Designing an antibody Fv against a bacterial 4-oxalocrotonate tautomerase-like domain-containing protein

Target sequence: MPHISIKHFPKALTQEQKNYLSEMITITIQDVFQCDKSVISIATEAIEQSDWGILVYEPEIEKKQKNLVKKPNY

Starting Fv, with heavy and light chains each numbered sequentially: VH: QVQLVQSGAEVKKPGASVKVSCKASGYDFNYYKMVWVRQAPGQGLEWMGDLYPNIGLIFYSENFKGRVTMTRDTSTSTVYMELSSLRSEDTAVYYCARGDLASHGIDHWGQGTLVTVSS VL: DIQMTQSPSSLSASVGDRVTITCQASQDIFNELSWYQQKPGKAPKLLIYYADDLADGVPSRFSGSGSGQDYTLTISSLQPEDFATYYCLQGDTRQMTFGQGTKLEIK

Predicted structure:
């Protein structure tokens, strides 16, 4: 039951962009987790740049570094 | 308006190769997959493979693995399908078609390219 | 790989009839099922996607239903232009699979 949460700075995404994002992530998750696409959920959430430190960086990047599969250069 | 225009009919001998082109227009080439499907005379539809043009990801039908090569040129919005080591059983109409990435419906089809393999 | 079995392989019907064509998948395909109509000498045309969603420009006499392994295409009142071959396609797995087709002929 993989759930992918994508937090990002505000960006207007077209439906075609959302479809592409969903398709490419689903293909990868299916391959790695060996699960059916029906159990995969993907959500996006826009986070204002001024809130990034408190809502994302501190709780998910800084404090959970051992959980990061890929680390940022900041 | 979405259009998929394929190259013209081909006549080949057994053992040769054929390369069919498919030029897309009227939509963003990078946000849909391209599907290749063939149909032998009097027979049903047979899926050959999917190509994702943006990153060049391809899934080949296991029935054709090793004989089919799919490529794309994003600058001309064109995909190519090459089938090698042709046999008489490869005589068919070859279609390129556009696949929607949400529904996976194949919503637009090229006109088809007849490939005839005979000695 | 997923096998798609269409039934019947062929049928004859009259204008105005209600027609039902079925596809059975060898495993659950989670509504990743589409239906296509093909007339002789022409490319297939998408009718239904995601099991029950009607494609643009397709007459409302066409409908799709089903879930899991069993899916149905229904034509509520057959018209002369509906005589064609019909295919289902599963898109759940990387190895997409067409059904063998159902030829619909005028009686």
């Amino acid at each position: 039951m993989p759930h992918i949460s994508i937090k990002h700075f505000p960006k207007a995404l077209t439906q075609e962009q959302k479809n592409y994002l969903s398709e490419m992530i689903t293909i990868t998750i299916q391959d790695v987790f060996q699960c059916d696409k029906s159990v995969i959920s993907i959500a996006t959430e826009a986070i204002e740049q001024s809130d990034w430190g408190i809502l994302v960086y501190e709780p998910e990047i800084e404090k959970k570094q051992k959980n990061l599969v890929k680390k940022p250069n900041y | 308006q979405v259009q998929l225009v394929q190259s013209g009919a081909e006549v080949k001998k057994p053992g040769a190769s054929v390369k069919v082109s498919c030029k897309a227009s009227g939509y963003d080439f990078n946000y849909y997959k391209m599907v290749w499907v063939r149909q032998a005379p009097g027979q049903g539809l047979e899926w050959m493979g999917d190509l994702y043009p943006n990153i060049g990801l391809i899934f080949y039908s296991e029935n054709f693995k090793g004989r089919v090569t799919m490529t794309r040129d994003t600058s001309t919005s064109t995909v190519y399908m090459e089938l090698s080591s042709l046999r008489s059983e490869d005589t068919a109409v070859y279609y390129c078609a556009r696949g929607d990435l949400a529904s996976h419906g194949i919503d637009h089809w090229g006109q088809g390219t007849l490939v005839t393999v005979s000695s | 790989d997923i096998q798609m079995t269409q039934s019947p392989s062929s049928l004859s019907a009259s204008v105005g009839d209600r027609v039902t064509i079925t596809c059975q998948a060898s495993q659950d395909i989670f509504n990743e099922l589409s239906w296509y109509q093909q007339k002789p000498g022409k490319a297939p045309k998408l009718l239904i996607y995601y099991a029950d969603d009607l494609a643009d420009g397709v007459p409302s006499r066409f409908s799709g239903s089903g879930s899991g392994q069993d899916y149905t295409l229904t034509i509520s009142s057959l018209q002369p232009e509906d005589f064609a071959t019909y295919y289902c396609l599963q898109g759940d797995t990387r190895q997409m699979t067409f059904g063998q087709g159902t030829k619909l002929e005028i009686k």

All structures and binding outcomes here are computed predictions, not measurements.

1. Does heavy Y52→E/N54→R/I55→V make the complex less stable? Result: Yes, it is predicted to be far less stable. Heavy Y52 starts out hydrogen-bonded to target E23 and packed against E23, M24 and I27, while heavy N54 hydrogen-bonds to target Y20. The variant has no reliable pose, but replacing an aromatic ring with an acid beside target E23 plausibly costs packing and adds repulsion.

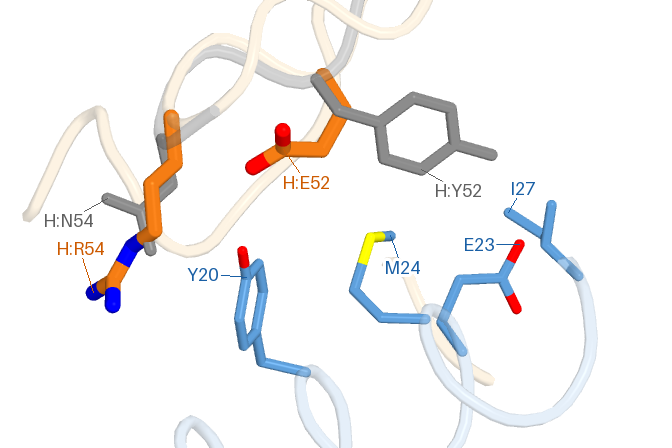
Heavy Y52→E/N54→R near target Y20, E23, M24 and I27, with old side chains gray, new ones orange and target residues blue. In every panel, a dashed line is a polar contact in that particular model; the text follows the consensus of the predictions, so the two can differ.

2. Does heavy N54→L/L101→H with light R94→N hold the target more firmly than the best design so far? Result: No, far less firmly in the prediction. The swaps remove heavy N54's hydrogen bond, light R94's salt bridge to target D31, and the leucine lying against target N19, Y20 and E23. With no dependable pose, these possible costs cannot be separated.

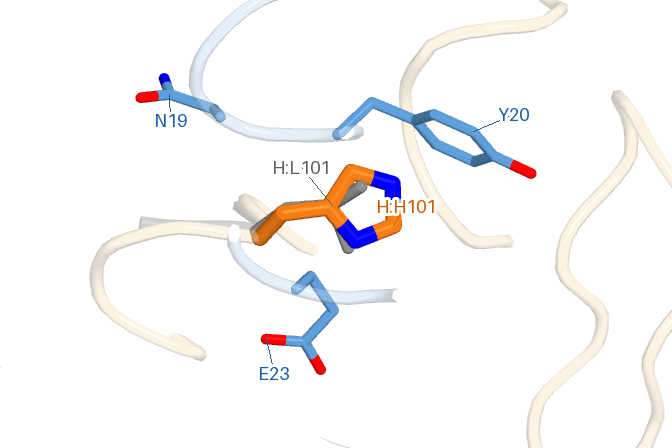
Heavy L101→H beside target N19, Y20 and E23.

3. What would you expect heavy D28→L/Y52→D with light F30→Q to do to binding? Result: Probably weaken it greatly, as modelled. Heavy L28 removes a negative charge near target E16, but heavy D52 introduces one where the tyrosine met target E23. The light F30 ring, which rests on target D36 and S38, also goes. No convincing complex emerges.

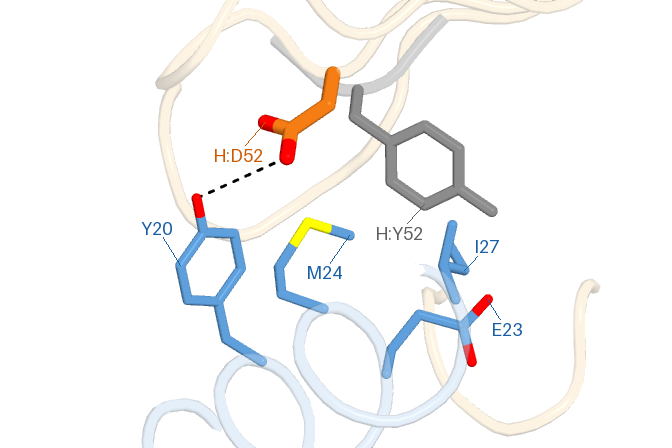
Heavy Y52→D near target Y20, E23, M24 and I27.

4. Does heavy L57→I with light D92→V/M96→S destabilize the association? Result: Yes, predicted stability falls. Light V92 trades an acid near target D36 for packing on target K37, and heavy I55 gains contact with target M24. However, heavy I57 loses the leucine's contact with target I27, suggesting that shape matters as well as hydrophobicity. Light residue 96 makes no lasting target contact either way.

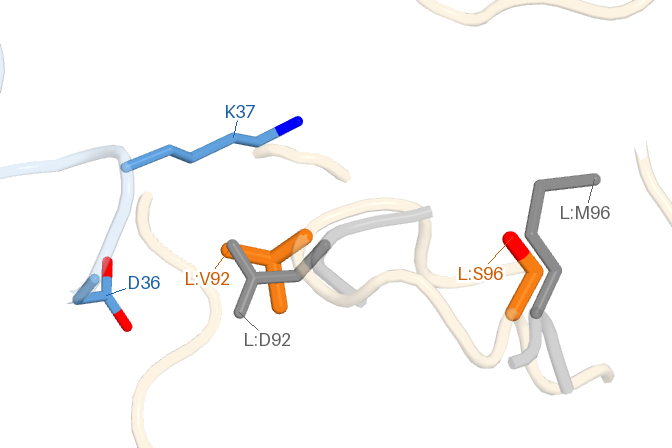
Light D92→V/M96→S with target D36 and K37.

5. Is the target bound more firmly after heavy L57→V with light E32→I? Result: No, the computed hold is much looser. Light E32 packs against target K37 and forms a salt bridge with it, which isoleucine cannot do. The shorter heavy V57 may also fall short of target I27, though the pose is too uncertain to tell.

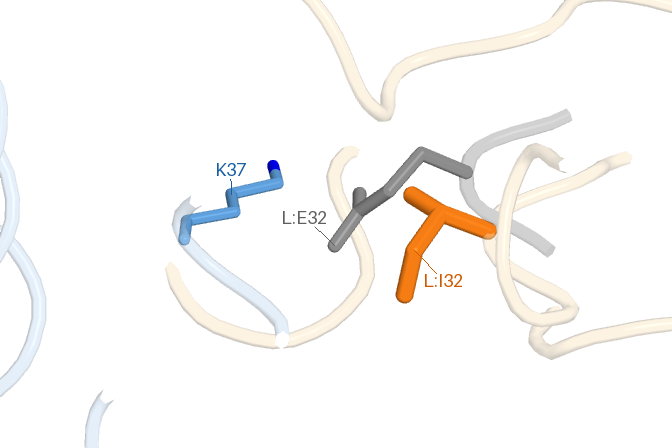
Light E32→I beside target K37.

6. What might heavy Y32→D with light E32→D/G91→V do to binding strength? Result: It is predicted to weaken. Heavy Y32's hydrogen bond and packing with target E16 give way to two neighboring negative charges, a likely penalty. Light D32 keeps the salt bridge to target K37 but not the packing, and light V91 retains the backbone hydrogen bond to that lysine. Heavy L101 also loses contact with target N19.

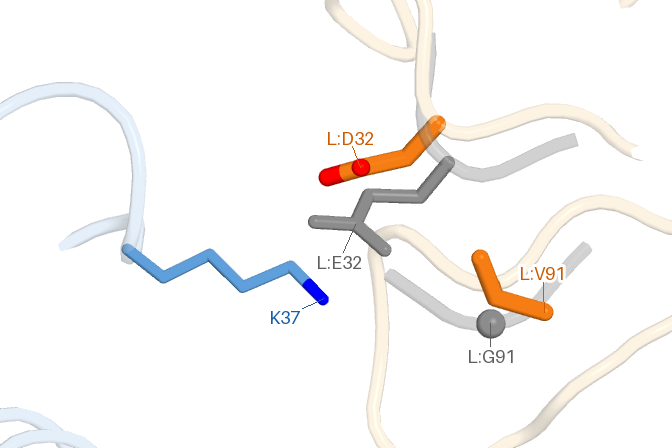
Light E32→D/G91→V around target K37.

7. Does heavy N30→L/Y31→S with light E32→M make the association less stable? Result: Yes, far less stable by prediction, with no trustworthy pose. Heavy N30 only grazes target Y20, but heavy Y31 spreads across target E16, Q17 and Y20, an area serine could hardly cover. Light M32, meanwhile, has no charge to pair with target K37.

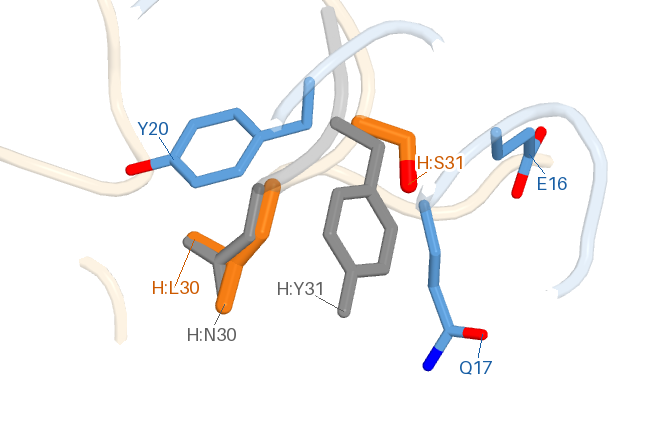
Heavy Y31→S/N30→L near target E16, Q17 and Y20, with the variant overlaid on the earlier pose.

8. Would heavy Y31→N with light G91→W tighten the hold on the target? Result: No, it is expected to loosen sharply. Asparagine lacks heavy Y31's broad packing surface, and a bulky tryptophan may crowd the spot where light G91's backbone bonds to target K37. Neither explanation can be checked without a reliable pose.

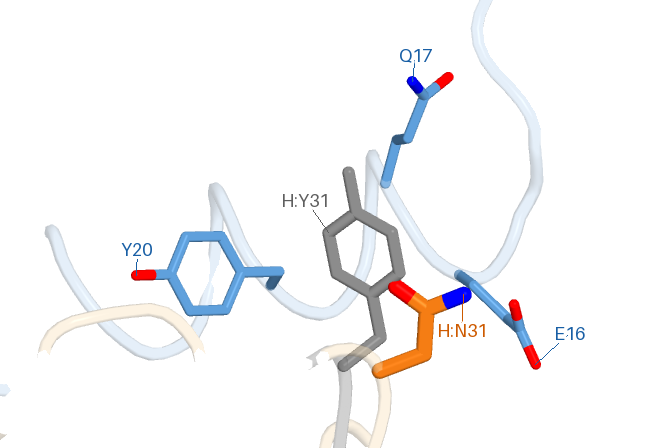
Heavy Y31→N near target E16, Q17 and Y20, superimposed on the earlier pose.

9. How would you expect heavy Y52→F/L101→N/A102→Q to affect binding? Result: The prediction is much weaker binding and no well-defined complex. Heavy F52 keeps the ring but lacks the hydroxyl that bonds to target E23. Heavy N101 replaces a hydrophobic contact with a polar group, and heavy Q102 adds bulk where alanine just brushes target N19. Any of these could contribute.

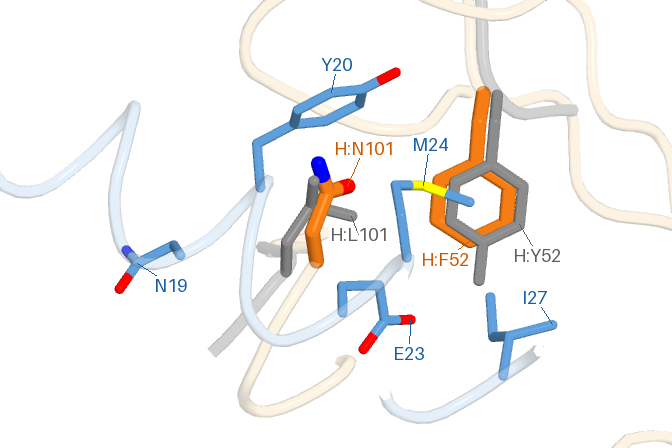
Heavy L101→N/Y52→F near target N19, Y20, E23, M24 and I27, overlaid on the earlier pose.

10. Does heavy Y52→T/L57→M/H104→M reduce the stability of the complex? Result: Yes, predicted stability drops steeply, and the pose is unresolved. Heavy Y52 and H104 both hydrogen-bond to target E23, and H104 also to target K37. A short threonine and a nonpolar methionine seem ill-suited to that network, while heavy M57 reshapes a contact with target I27.

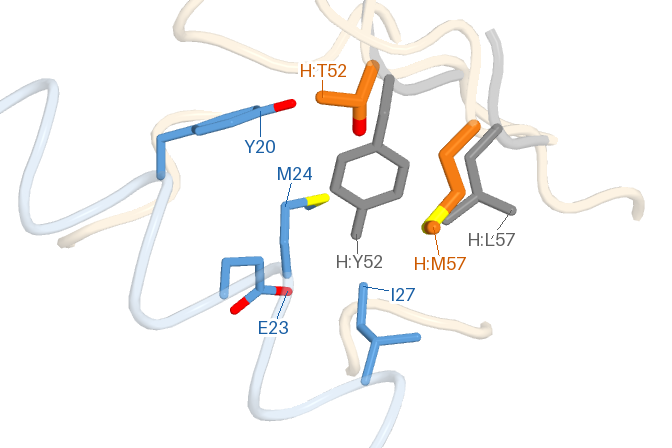
Heavy Y52→T/L57→M near target Y20, E23, M24 and I27.

11. Does heavy N54→R with light T93→S bind more firmly than the best design so far? Result: Yes, it is predicted to, and both swaps are carried forward. Heavy R54 packs on target Y20 without the old hydrogen bond, and light S93 has no persistent target contact. Light R94 exchanges its salt bridge to target D31 for a hydrogen bond to target Q30 and nears the like-charged target K37. These contacts do not clearly explain the gain. Since heavy R54 is tolerated here, the first variant probably suffered from its other swaps.

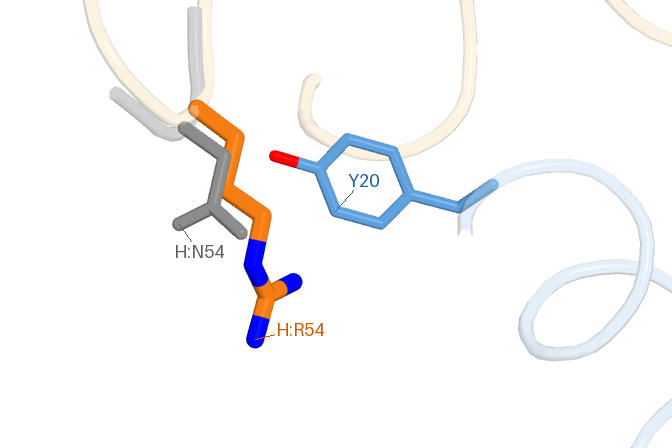
Heavy N54→R beside target Y20.

12. What, if anything, would heavy Y31→M/Y52→M/H104→R do to binding? Result: Weaken it severely, according to the prediction. Flexible methionines replace both the ring lying on target Y20 and the tyrosine bonded to target E23. Heavy R104 could in principle pair with E23, but is longer than the histidine bonded there. No credible pose shows which change matters most.

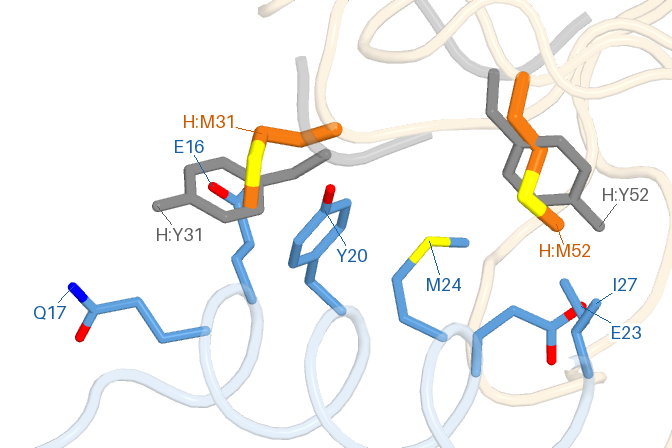
Heavy Y52→M/Y31→M near target E16, Q17, Y20, E23, M24 and I27.

13. Does heavy G56→D with light D53→N/D92→Y make the association less stable? Result: No, the modelled association becomes more stable, and this is now the best design so far. In place of an acid near target D36, light Y92 hydrogen-bonds to target D36 and S38, packs on D36 and K37, and makes a backbone hydrogen bond to K37. Heavy I55 also gains packing on target M24. These gains appear to outweigh lost contacts from light F30 to target D36 and from light E32 and G91 to target K37. The other two swaps make no steady target contact, so the tyrosine is the likeliest contributor, though it is not tested alone.

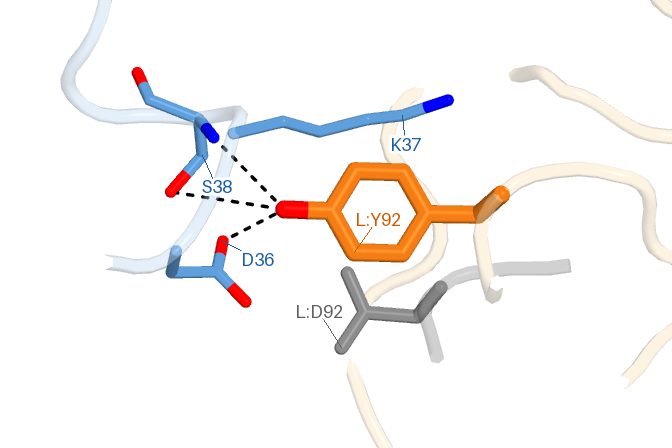
Light D92→Y among target D36, K37 and S38.

14. Does heavy F59→H with light Y92→P give a firmer grip on the target? Result: No, the predicted grip is far weaker. Light P92 retains only the backbone hydrogen bond to target K37, and the more polar heavy H59 loses phenylalanine's packing on target I27. Light R94 leaves target E23, I27 and Q30 for D31, while light F30 regains target D36. Losing two aromatic contacts plausibly explains the drop.

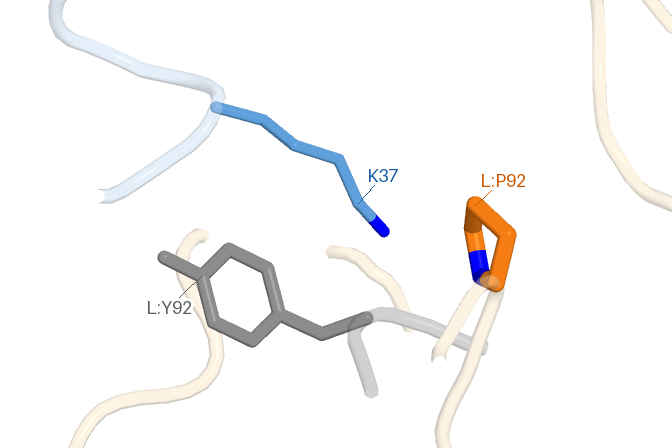
Light Y92→P beside target K37, with the previous binder overlaid on the new pose.

15. What would you expect from heavy R54→L/I55→N with light F30→H? Result: Stronger predicted binding, and all three swaps are kept. Heavy L54 still packs on target Y20, and heavy N55 gives up packing on target M24 to hydrogen-bond to Y20, which now has both kinds of partner. Heavy L57 picks up M24, and light H30 preserves packing on target S38. Light R94 moves from target E23 to a salt bridge with D31 and a hydrogen bond to the I27 backbone. Heavy Y52 loses target I27, and heavy L101 loses target E23. The renewed hydrogen bond to Y20 may help, but no swap is isolated.

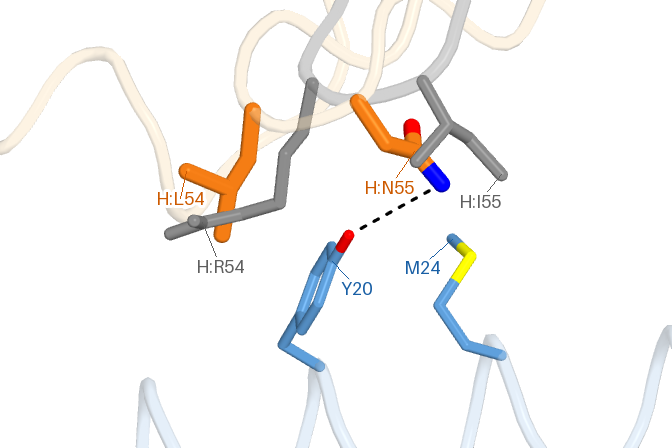
Heavy I55→N/R54→L near target Y20 and M24.

The best design overall carries heavy N54→L/I55→N/G56→D and light F30→H/D53→N/D92→Y/T93→S. Its interface is confidently modelled, and it is predicted to bind far better than the starting Fv.

Final sequences: VH: QVQLVQSGAEVKKPGASVKVSCKASGYDFNYYKMVWVRQAPGQGLEWMGDLYPLNDLIFYSENFKGRVTMTRDTSTSTVYMELSSLRSEDTAVYYCARGDLASHGIDHWGQGTLVTVSS VL: DIQMTQSPSSLSASVGDRVTITCQASQDIHNELSWYQQKPGKAPKLLIYYADNLADGVPSRFSGSGSGQDYTLTISSLQPEDFATYYCLQGYSRQMTFGQGTKLEIK

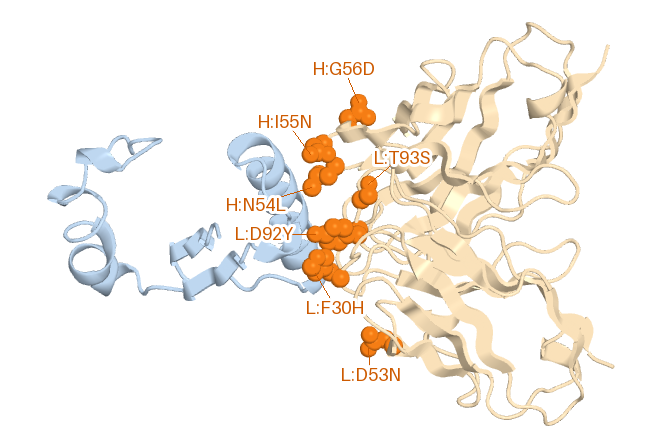
The final complex, with the target pale blue, the binder pale orange and side chains that differ from the start as orange spheres.

Along the target's helical stretch from E16 to D31, the predictions favor broad packing with well-placed hydrogen bonds. Heavy Y31 and Y32 supply aromatic cover around target E16, and heavy Y52 and H104 bond to target E23. Hydrophobic heavy L57 and F59 meet target I27, and heavy L101 lies against target N19 and Y20. Heavy position 54 accepts several side chains that pack on Y20, with leucine beside a hydrogen-bonding N55 in the best design. Around target D36, K37 and S38, the predictions favor tyrosine at light 92 and glutamate at light 32, while light R94 supplies a positive charge for target D31.

They disfavor replacing heavy Y31 or Y52, adding acids beside target E16 or E23, putting polar residues at heavy 59 or 101, removing the charge at light 32, and placing proline at light 92. Because every variant combines swaps, these preferences are inferences from groups of changes.